The binder covers a mixed surface of helices, strands and loops on a DUF6924 domain-containing protein from an unclassified Siphonobacter. Acidic side chains lie there among hydrophobic ones and exposed backbone. The binder is a nanobody, with recognition loops CDR1, CDR2 and CDR3, and each chain is numbered sequentially.

Target sequence: MATIPETEFPLILRTDFSNNDLVNMLYEEALKGNQEDEYTPYVEVLNDQSFEGFTPQDLLKLIPKDYAHNFMFILDSLTIQHPEHPFICLSLSEFTFGETLRFIPKELYILESNLFTANMLFEEFIDKTDIDGIFRATGWYS

Starting nanobody: QVQLQESGGGLVQAGGSLRLSCAASGNLLSRLWMGWYRQAPGKEREFVAAIKSRDRTYYADSVKGRFTISRDNAKNTVYLQMNSLKPEDTAVYYCASNSLTYWGQGTQVTVSS

Co-folded model of the target and the binder:
Amino acid sequence: MATIPETEFPLILRTDFSNNDLVNMLYEEALKGNQEDEYTPYVEVLNDQSFEGFTPQDLLKLIPKDYAHNFMFILDSLTIQHPEHPFICLSLSEFTFGETLRFIPKELYILESNLFTANMLFEEFIDKTDIDGIFRATGWYS
Amino acid sequence: QVQLQESGGGLVQAGGSLRLSCAASGNLLSRLWMGWYRQAPGKEREFVAAIKSRDRTYYADSVKGRFTISRDNAKNTVYLQMNSLKPEDTAVYYCASNSLTYWGQGTQVTVSS
């Protein structure tokens, strides 16, 4: 039976195991952080094949009581298939529990740093997604 | 599981109107992001309209002023009111929730000249 582990840092949880080389490249892109500001996101990768094909809704049923993190990241089939490889950010916080947003890999550090510190709420990121539903940090520096 | 079911499609003459509905089941119906995409034969699926938190709305340029997205959170339903329809609006219309995480099966809209 698949279980979501207690970890020191938020997870990147993999649910599609069809292309290891691409997935490894996407992990490198997502974990690169911001080189200019010397920020590297604090996340842990979970590559457990028992999660093959799980949806965010399936994962929500497995969240332990008193789970330490208010979000997790997911690499799923759309991440692999879409040309921009958008990951999912799944909210685990009380008011947005189960909501998701899509974001391109290089922007993972923005989500991790602001959600971990509670500097921004999950719904604020939804408001800042591009009109097609993908967060690309468009206009973030303007 | 979250299930999205579109309805309200059909055949309509150019200049006419249709109202699409997207009913969601389950507790994951988002108040934060829901939207409509469409796909015409031989084309890629394209963005049509979205409704975000605080009911902010966004539209593709091709439908601005003619289409209106709205929602009823008590009914877990999102609507797309389509006015002044043109033959180029002919497509299968798909509802999506949770920023492209969940998708409906689609409803056909055909606009005759």
């Amino acid at each position: 039976m698949a279980t979501i582990p207690e970890t020191e840092f938020p997870l990147i949880l993999r649910t599609d195991f069809s292309n290891n080389d691409l997935v490894n490249m996407l992990y490198e892109e997502a974990l690169k952080g911001n080189q200019e500001d010397e920020y590297t996101p604090y996340v842990e990768v979970l590559n457990d094949q028992s999660f093959e094909g799980f949806t965010p809704q399936d994962l929500l049923k497995l969240i332990p009581k008193d789970y330490a993190h208010n979000f997790m990241f997911i690499l799923d089939s759309l991440t692999i298939q879409h040309p921009e490889h958008p990951f999912i950010c799944l909210s685990l916080s009380e008011f947005t529990f189960g909501e998701t947003l899509r974001f391109i890999p290089k922007e993972l550090y923005i989500l991790e740093s602001n959600l971990f510190t509670a500097n921004m709420l999950f719904e604020e990121f939804i408001d800042k997604t591009d009109i097609d539903g993908i967060f690309r940090a468009t206009g973030w520096y303007s | 599981q979250v299930q999205l079911q579109e309805s309200g499609g059909g055949l309509v003459q150019a200049g006419g109107s249709l109202r699409l509905s997207c009913a969601a089941s389950g507790n994951l119906l988002s108040r934060l992001w829901m939207g409509w995409y469409r796909q015409a034969p031989g084309k890629e699926r394209e963005f049509v309209a979205a409704i975000k938190s605080r009911d902010r709305t966004y539209y593709a340029d091709s439908v601005k002023g003619r289409f209106t997205i709205s929602r009823d959170n008590a009914k877990n339903t999102v609507y797309l009111q389509m006015n002044s329809l043109k033959p180029e609006d002919t497509a299968v219309y798909y509802c999506a929730s949770n920023s492209l995480t969940y998708w409906g099966q689609g409803t056909q809209v055909t606009v005759s000249s």

All structures are computed, and every statement about binding is a prediction from a modelled interface, not a measurement.

## Position 98

Problem: What happens when the binder's CDR3 asparagine 98 changes to leucine?

Solution: The variant is expected to be a far weaker binder, and the start remains the running best. Asn98 hydrogen-bonds through its backbone to target Thr100, whereas the variant has no reliable placement. Leucine has the same backbone, so that contact does not explain the loss.

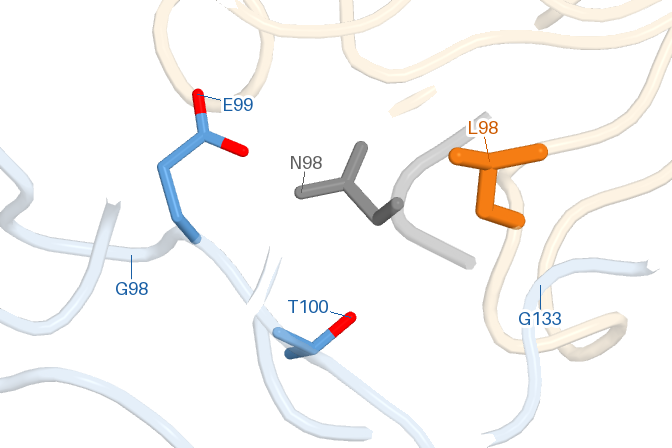
Asparagine 98 to leucine near target Glu99 and Thr100, with the old side chain gray, the new one orange and target residues blue. In every panel, a dashed line is a polar contact in that particular model; some don't hold up in repeat predictions, and the text doesn't count them.

## Positions 30 and 52

Problem: How does the binder fare with serine 30 to alanine in CDR1 and lysine 52 to aspartate in CDR2?

Solution: The modelled interaction gets much weaker, and both changes are dropped. Ser30 hydrogen-bonds to target Glu99, and Lys52 to target Thr129 and the backbone of Asp127 and Thr129. The variant finds no convincing pose. Losing a hydroxyl could matter, as could placing negative charge near an acidic patch.

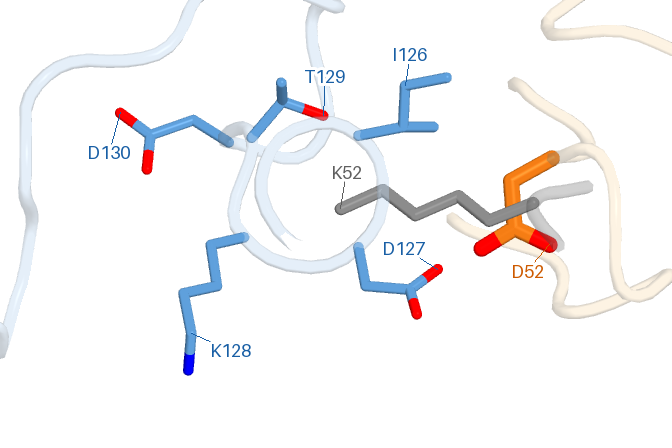
Lysine 52 to aspartate, with target Asp127 and Thr129.

## Position 52

Problem: What if the only change is lysine 52 to arginine?

Solution: This is computed to be highly unfavorable and is set aside. Lysine's bonds around target Asp127 and Thr129 give way to an uncertain placement. Positive charge alone seems insufficient; the shape of the charged tip may also count.

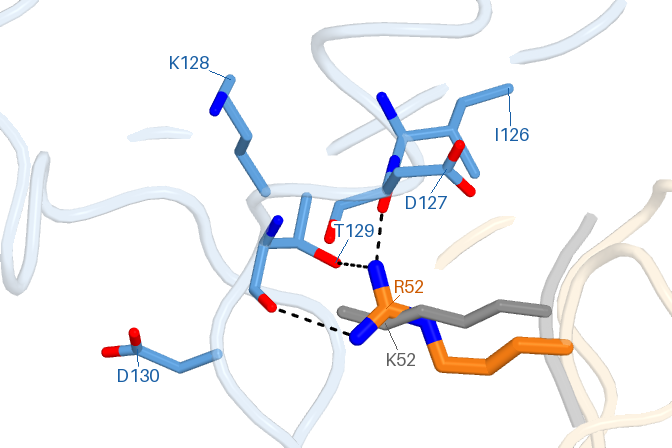
Lysine 52 to arginine, with target Asp127 and Thr129.

## Position 100

Problem: What follows from changing CDR3 leucine 100 to isoleucine?

Solution: The change is predicted to be helpful, giving a new running best. Leucine packs against target Arg102 and Ile134. Isoleucine keeps these contacts, reaches target Leu78 and adds a backbone hydrogen bond to Arg102. Branching nearer the backbone may fit this hydrophobic patch better and favor an extended chain.

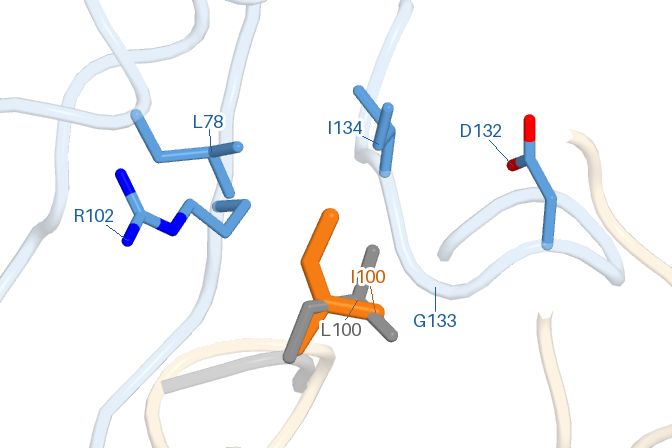
Leucine 100 to isoleucine, with target Leu78, Arg102 and Ile134.

## Position 33

Problem: What is the effect of tryptophan 33 to tyrosine in CDR1?

Solution: By the model, this variant is much less likely to bind, so tryptophan stays. Trp33 rests on target Asp132 and Gly133 and hydrogen-bonds to the backbone of Ile131. No dependable pose emerges with tyrosine, whose smaller ring and differently placed donor probably cannot do both jobs.

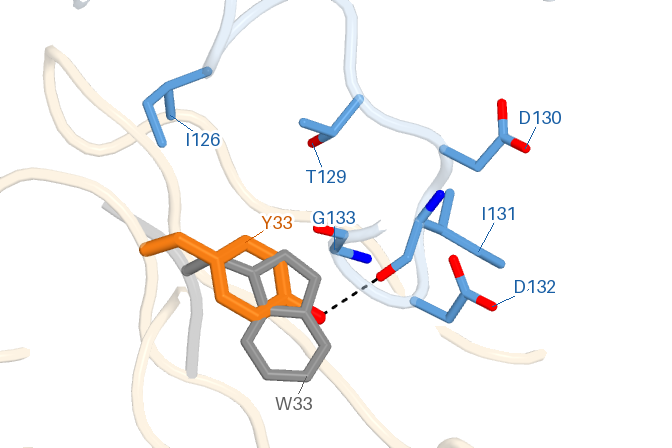
Tryptophan 33 to tyrosine, with target Ile131, Asp132 and Gly133.

## Positions 30 and 52

Problem: What comes of pairing serine 30 to glycine with lysine 52 to arginine?

Solution: A weaker binder is expected, and neither change is kept. Glycine gives up serine's bond to target Glu99. Arginine retains the bonds to the target backbone at Asp127 and Thr129, adding Ile126 and the Thr129 side chain, while binder Tyr102 gains contact with target Pro56. The pairing leaves the cause unresolved.

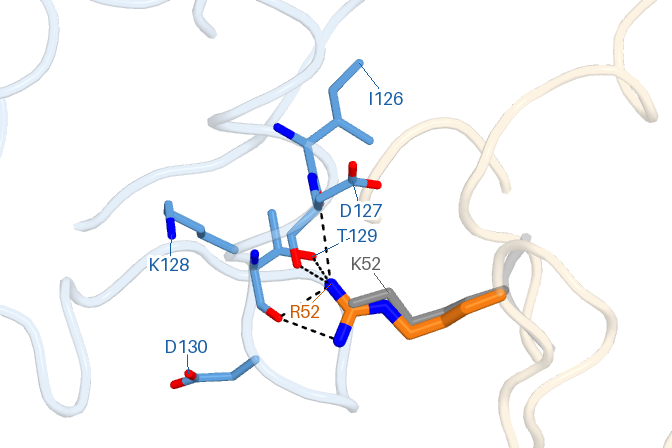
Lysine 52 to arginine, with target Ile126, Asp127 and Thr129.

## Position 100

Problem: How does the model respond to isoleucine 100 to glycine?

Solution: It predicts a much weaker interaction, so isoleucine remains. Ile100 lies against target Leu78, Arg102 and Ile134, but the glycine variant cannot be placed with confidence. Removing the side chain presumably leaves this patch uncovered and loosens CDR3.

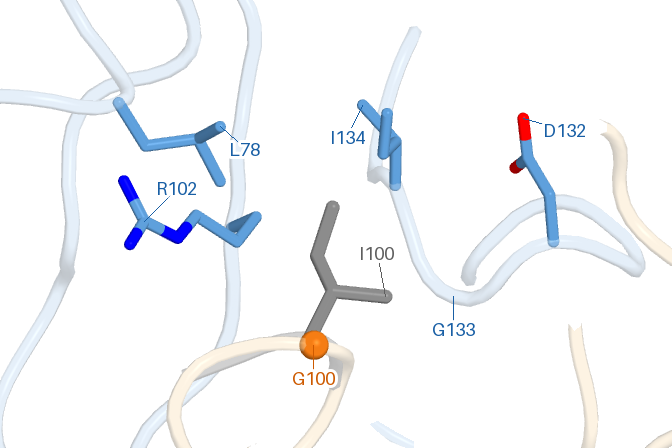
Isoleucine 100 to glycine, with target Leu78, Arg102 and Ile134.

## Position 101

Problem: What does threonine 101 to serine do in CDR3?

Solution: It is predicted to be very harmful and is discarded. Binder Thr101 packs against target Pro56 and Thr100 and hydrogen-bonds to the latter; the serine variant has no trustworthy pose. Since serine keeps a hydroxyl, the missing methyl group is the likely cause.

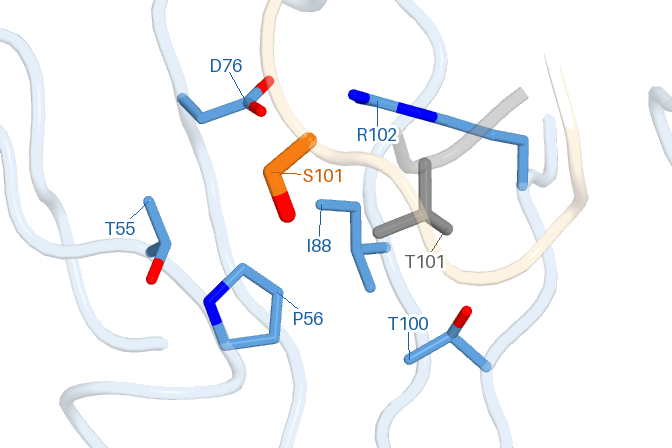
Threonine 101 to serine, with target Pro56 and Thr100.

## Positions 50 and 98

Problem: What happens with alanine 50 to serine in CDR2 plus asparagine 98 to arginine?

Solution: The modelled interaction gets stronger, and this becomes the running best. Alanine only grazes target Ile131, while serine hydrogen-bonds to its backbone. Arg98 keeps the backbone bond to target Thr100, lies along target Gly98 to Thr100 and bonds to the Gly98 backbone.

Elsewhere, binder Asn27 replaces Val2 in bonding to target Gln57, Lys52 gains bonds, and Trp33 loses its bond to Ile131. Neither change can take the credit alone.

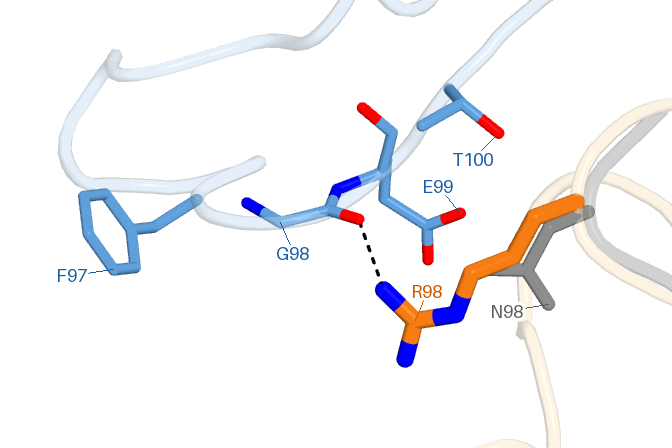
Asparagine 98 to arginine, with target Gly98, Glu99 and Thr100.

## Position 32

Problem: How does leucine 32 to arginine in CDR1 fare?

Solution: The model makes binding less likely, so leucine is retained. Leu32 packs against target Glu99, Glu123 and Ile126; arginine touches only Ile126. Binder Trp33 regains its bond, but Asn27, Ser30 and Lys52 lose bonds. Despite the nearby acids, this spot appears to prefer nonpolar packing.

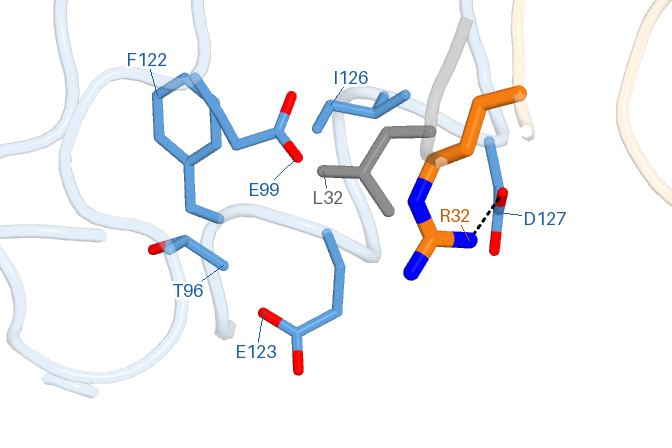
Leucine 32 to arginine, with target Glu99, Glu123 and Ile126.

## Positions 50 and 99

Problem: What results from serine 50 to valine together with CDR3 serine 99 to alanine?

Solution: The pair is computed to be strongly unfavorable and goes no further. Ser50 bonds to the backbone of target Ile131. Ser99 packs against target Leu101 and bonds to the backbone of Arg102 and Gly133. The variant lacks a credible pose, and either lost hydroxyl could be responsible.

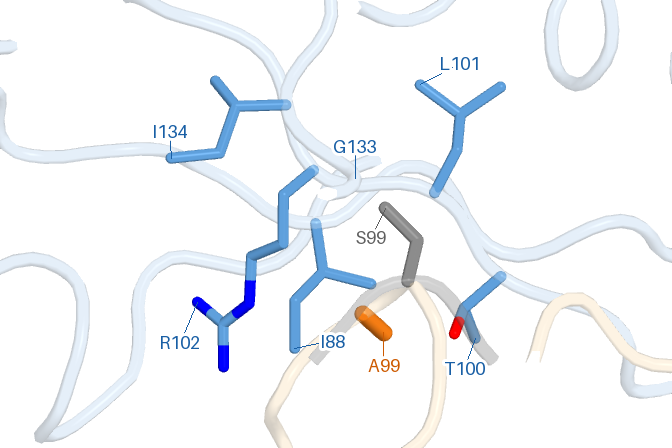
Serine 99 to alanine, with target Leu101, Arg102 and Gly133.

## Position 98

Problem: What is the outcome of arginine 98 to glycine?

Solution: This variant is expected to be a stronger binder and takes over as the running best. Arginine's side-chain contacts along target Gly98 to Thr100 disappear, but the backbone bond to Thr100 survives. Binder Ser30 trades its bond to target Glu99 for packing there and bonds to Thr100, while Asn27 loses its bond to Gln57. Glycine may make room for CDR1, although size alone cannot explain why arginine is tolerated here and leucine is not.

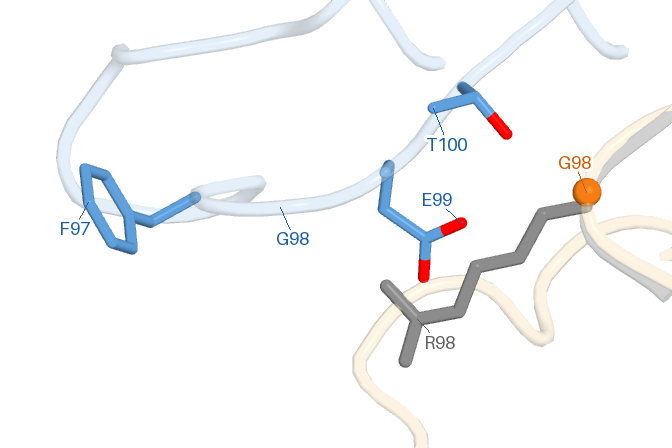
Arginine 98 to glycine, with target Gly98, Glu99 and Thr100.

## Positions 30 and 52

Problem: With Gly98 in the binder, how do serine 30 to glycine and lysine 52 to arginine perform?

Solution: Together they are predicted to be harmful, leaving the running best unchanged. Glycine forfeits serine's contacts with target Glu99 and Thr100. Arginine keeps lysine's bonds and adds the target's Asp130 backbone and Thr129 side chain. Binder Trp33 and Tyr102, however, lose their bonds to the backbone of target Ile131 and Gln57, respectively.

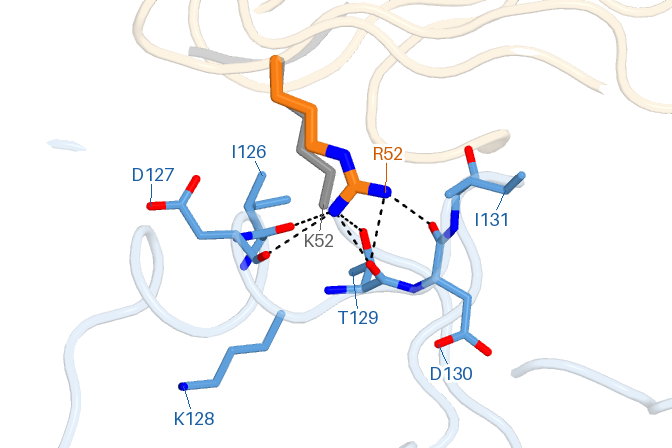
Lysine 52 to arginine, with target Ile126, Asp127, Thr129 and Asp130.

## Position 52

Problem: What about lysine 52 to arginine alone in this design?

Solution: The modelled interaction gets weaker, so lysine stays. Arginine swaps the bond to the target's Asp127 backbone for the Asp130 backbone and Thr129 side chain. Binder Tyr37 and Ser99 gain contacts, but Ser30 shifts its bonding from target Thr100 back to Glu99. Lysine's compact tip probably suits this cluster of backbone carbonyls better.

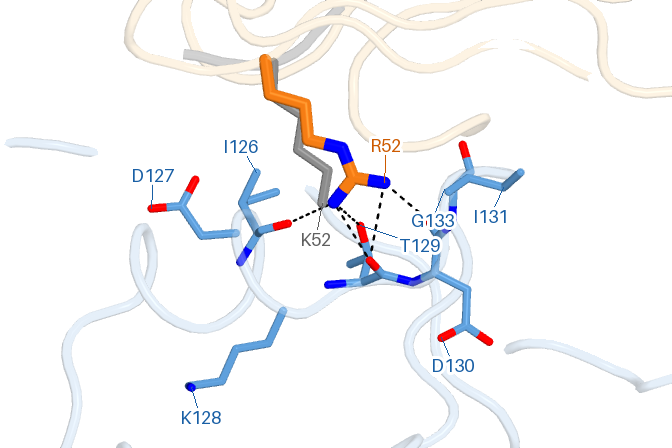
Lysine 52 to arginine, with target Ile126, Asp127, Thr129 and Asp130.

## Position 58

Problem: What happens when CDR2 tyrosine 58 changes to valine?

Solution: The change is computed to be unfavorable and is not adopted. Both side chains touch target Ile131. Binder Ser99 gains contacts, but Trp33 loses those with target Ile131 and Asp132, and Leu32 leaves target Glu123. The broad ring may help seat the target loop.

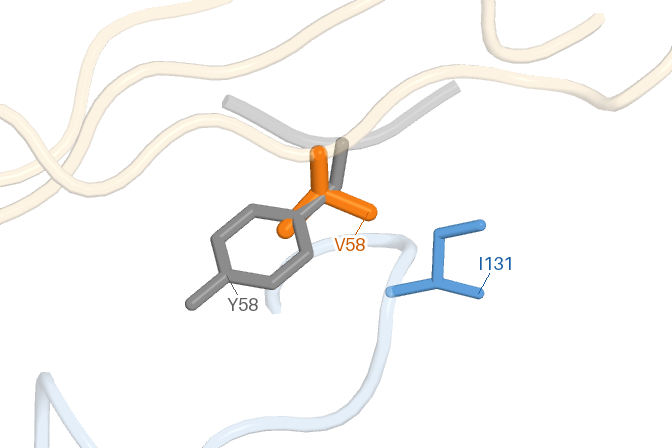
Tyrosine 58 to valine, with target Ile131.

## What the target wants

The overall best carries alanine 50 to serine, asparagine 98 to glycine and leucine 100 to isoleucine. It has a confidently modelled interface and is expected to bind far more strongly than the start.

Final nanobody: QVQLQESGGGLVQAGGSLRLSCAASGNLLSRLWMGWYRQAPGKEREFVASIKSRDRTYYADSVKGRFTISRDNAKNTVYLQMNSLKPEDTAVYYCASGSITYWGQGTQVTVSS

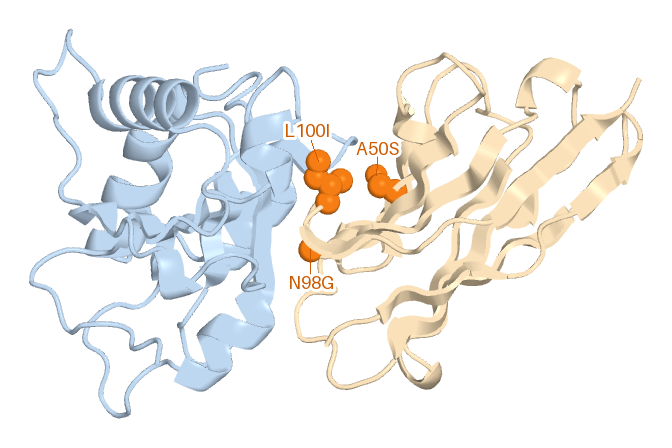
The final complex, with the target pale blue, the binder pale orange and side chains that differ from the start as orange spheres.

Along the target strand from Thr100 to Arg102, the predictions favor a CDR3 that bonds through its backbone. Within it, they favor glycine at binder position 98, branched hydrophobic isoleucine at 100 against target Leu78 and Ile134, and threonine at 101 beside target Pro56.

Around target Ile126 to Gly133, they favor backbone bonding by binder Lys52 and Trp33, with Leu32 and aromatic Tyr58 supplying packing. The hydroxyls of binder Ser30, Ser50 and Ser99 also appear useful, though none is tested alone.

The predictions argue against arginine at binder positions 32 and 52, leucine at 98, and smaller side chains at 33, 58, 100 and 101. On this surface, precise fit seems to count for more than added positive charge or extra contacts.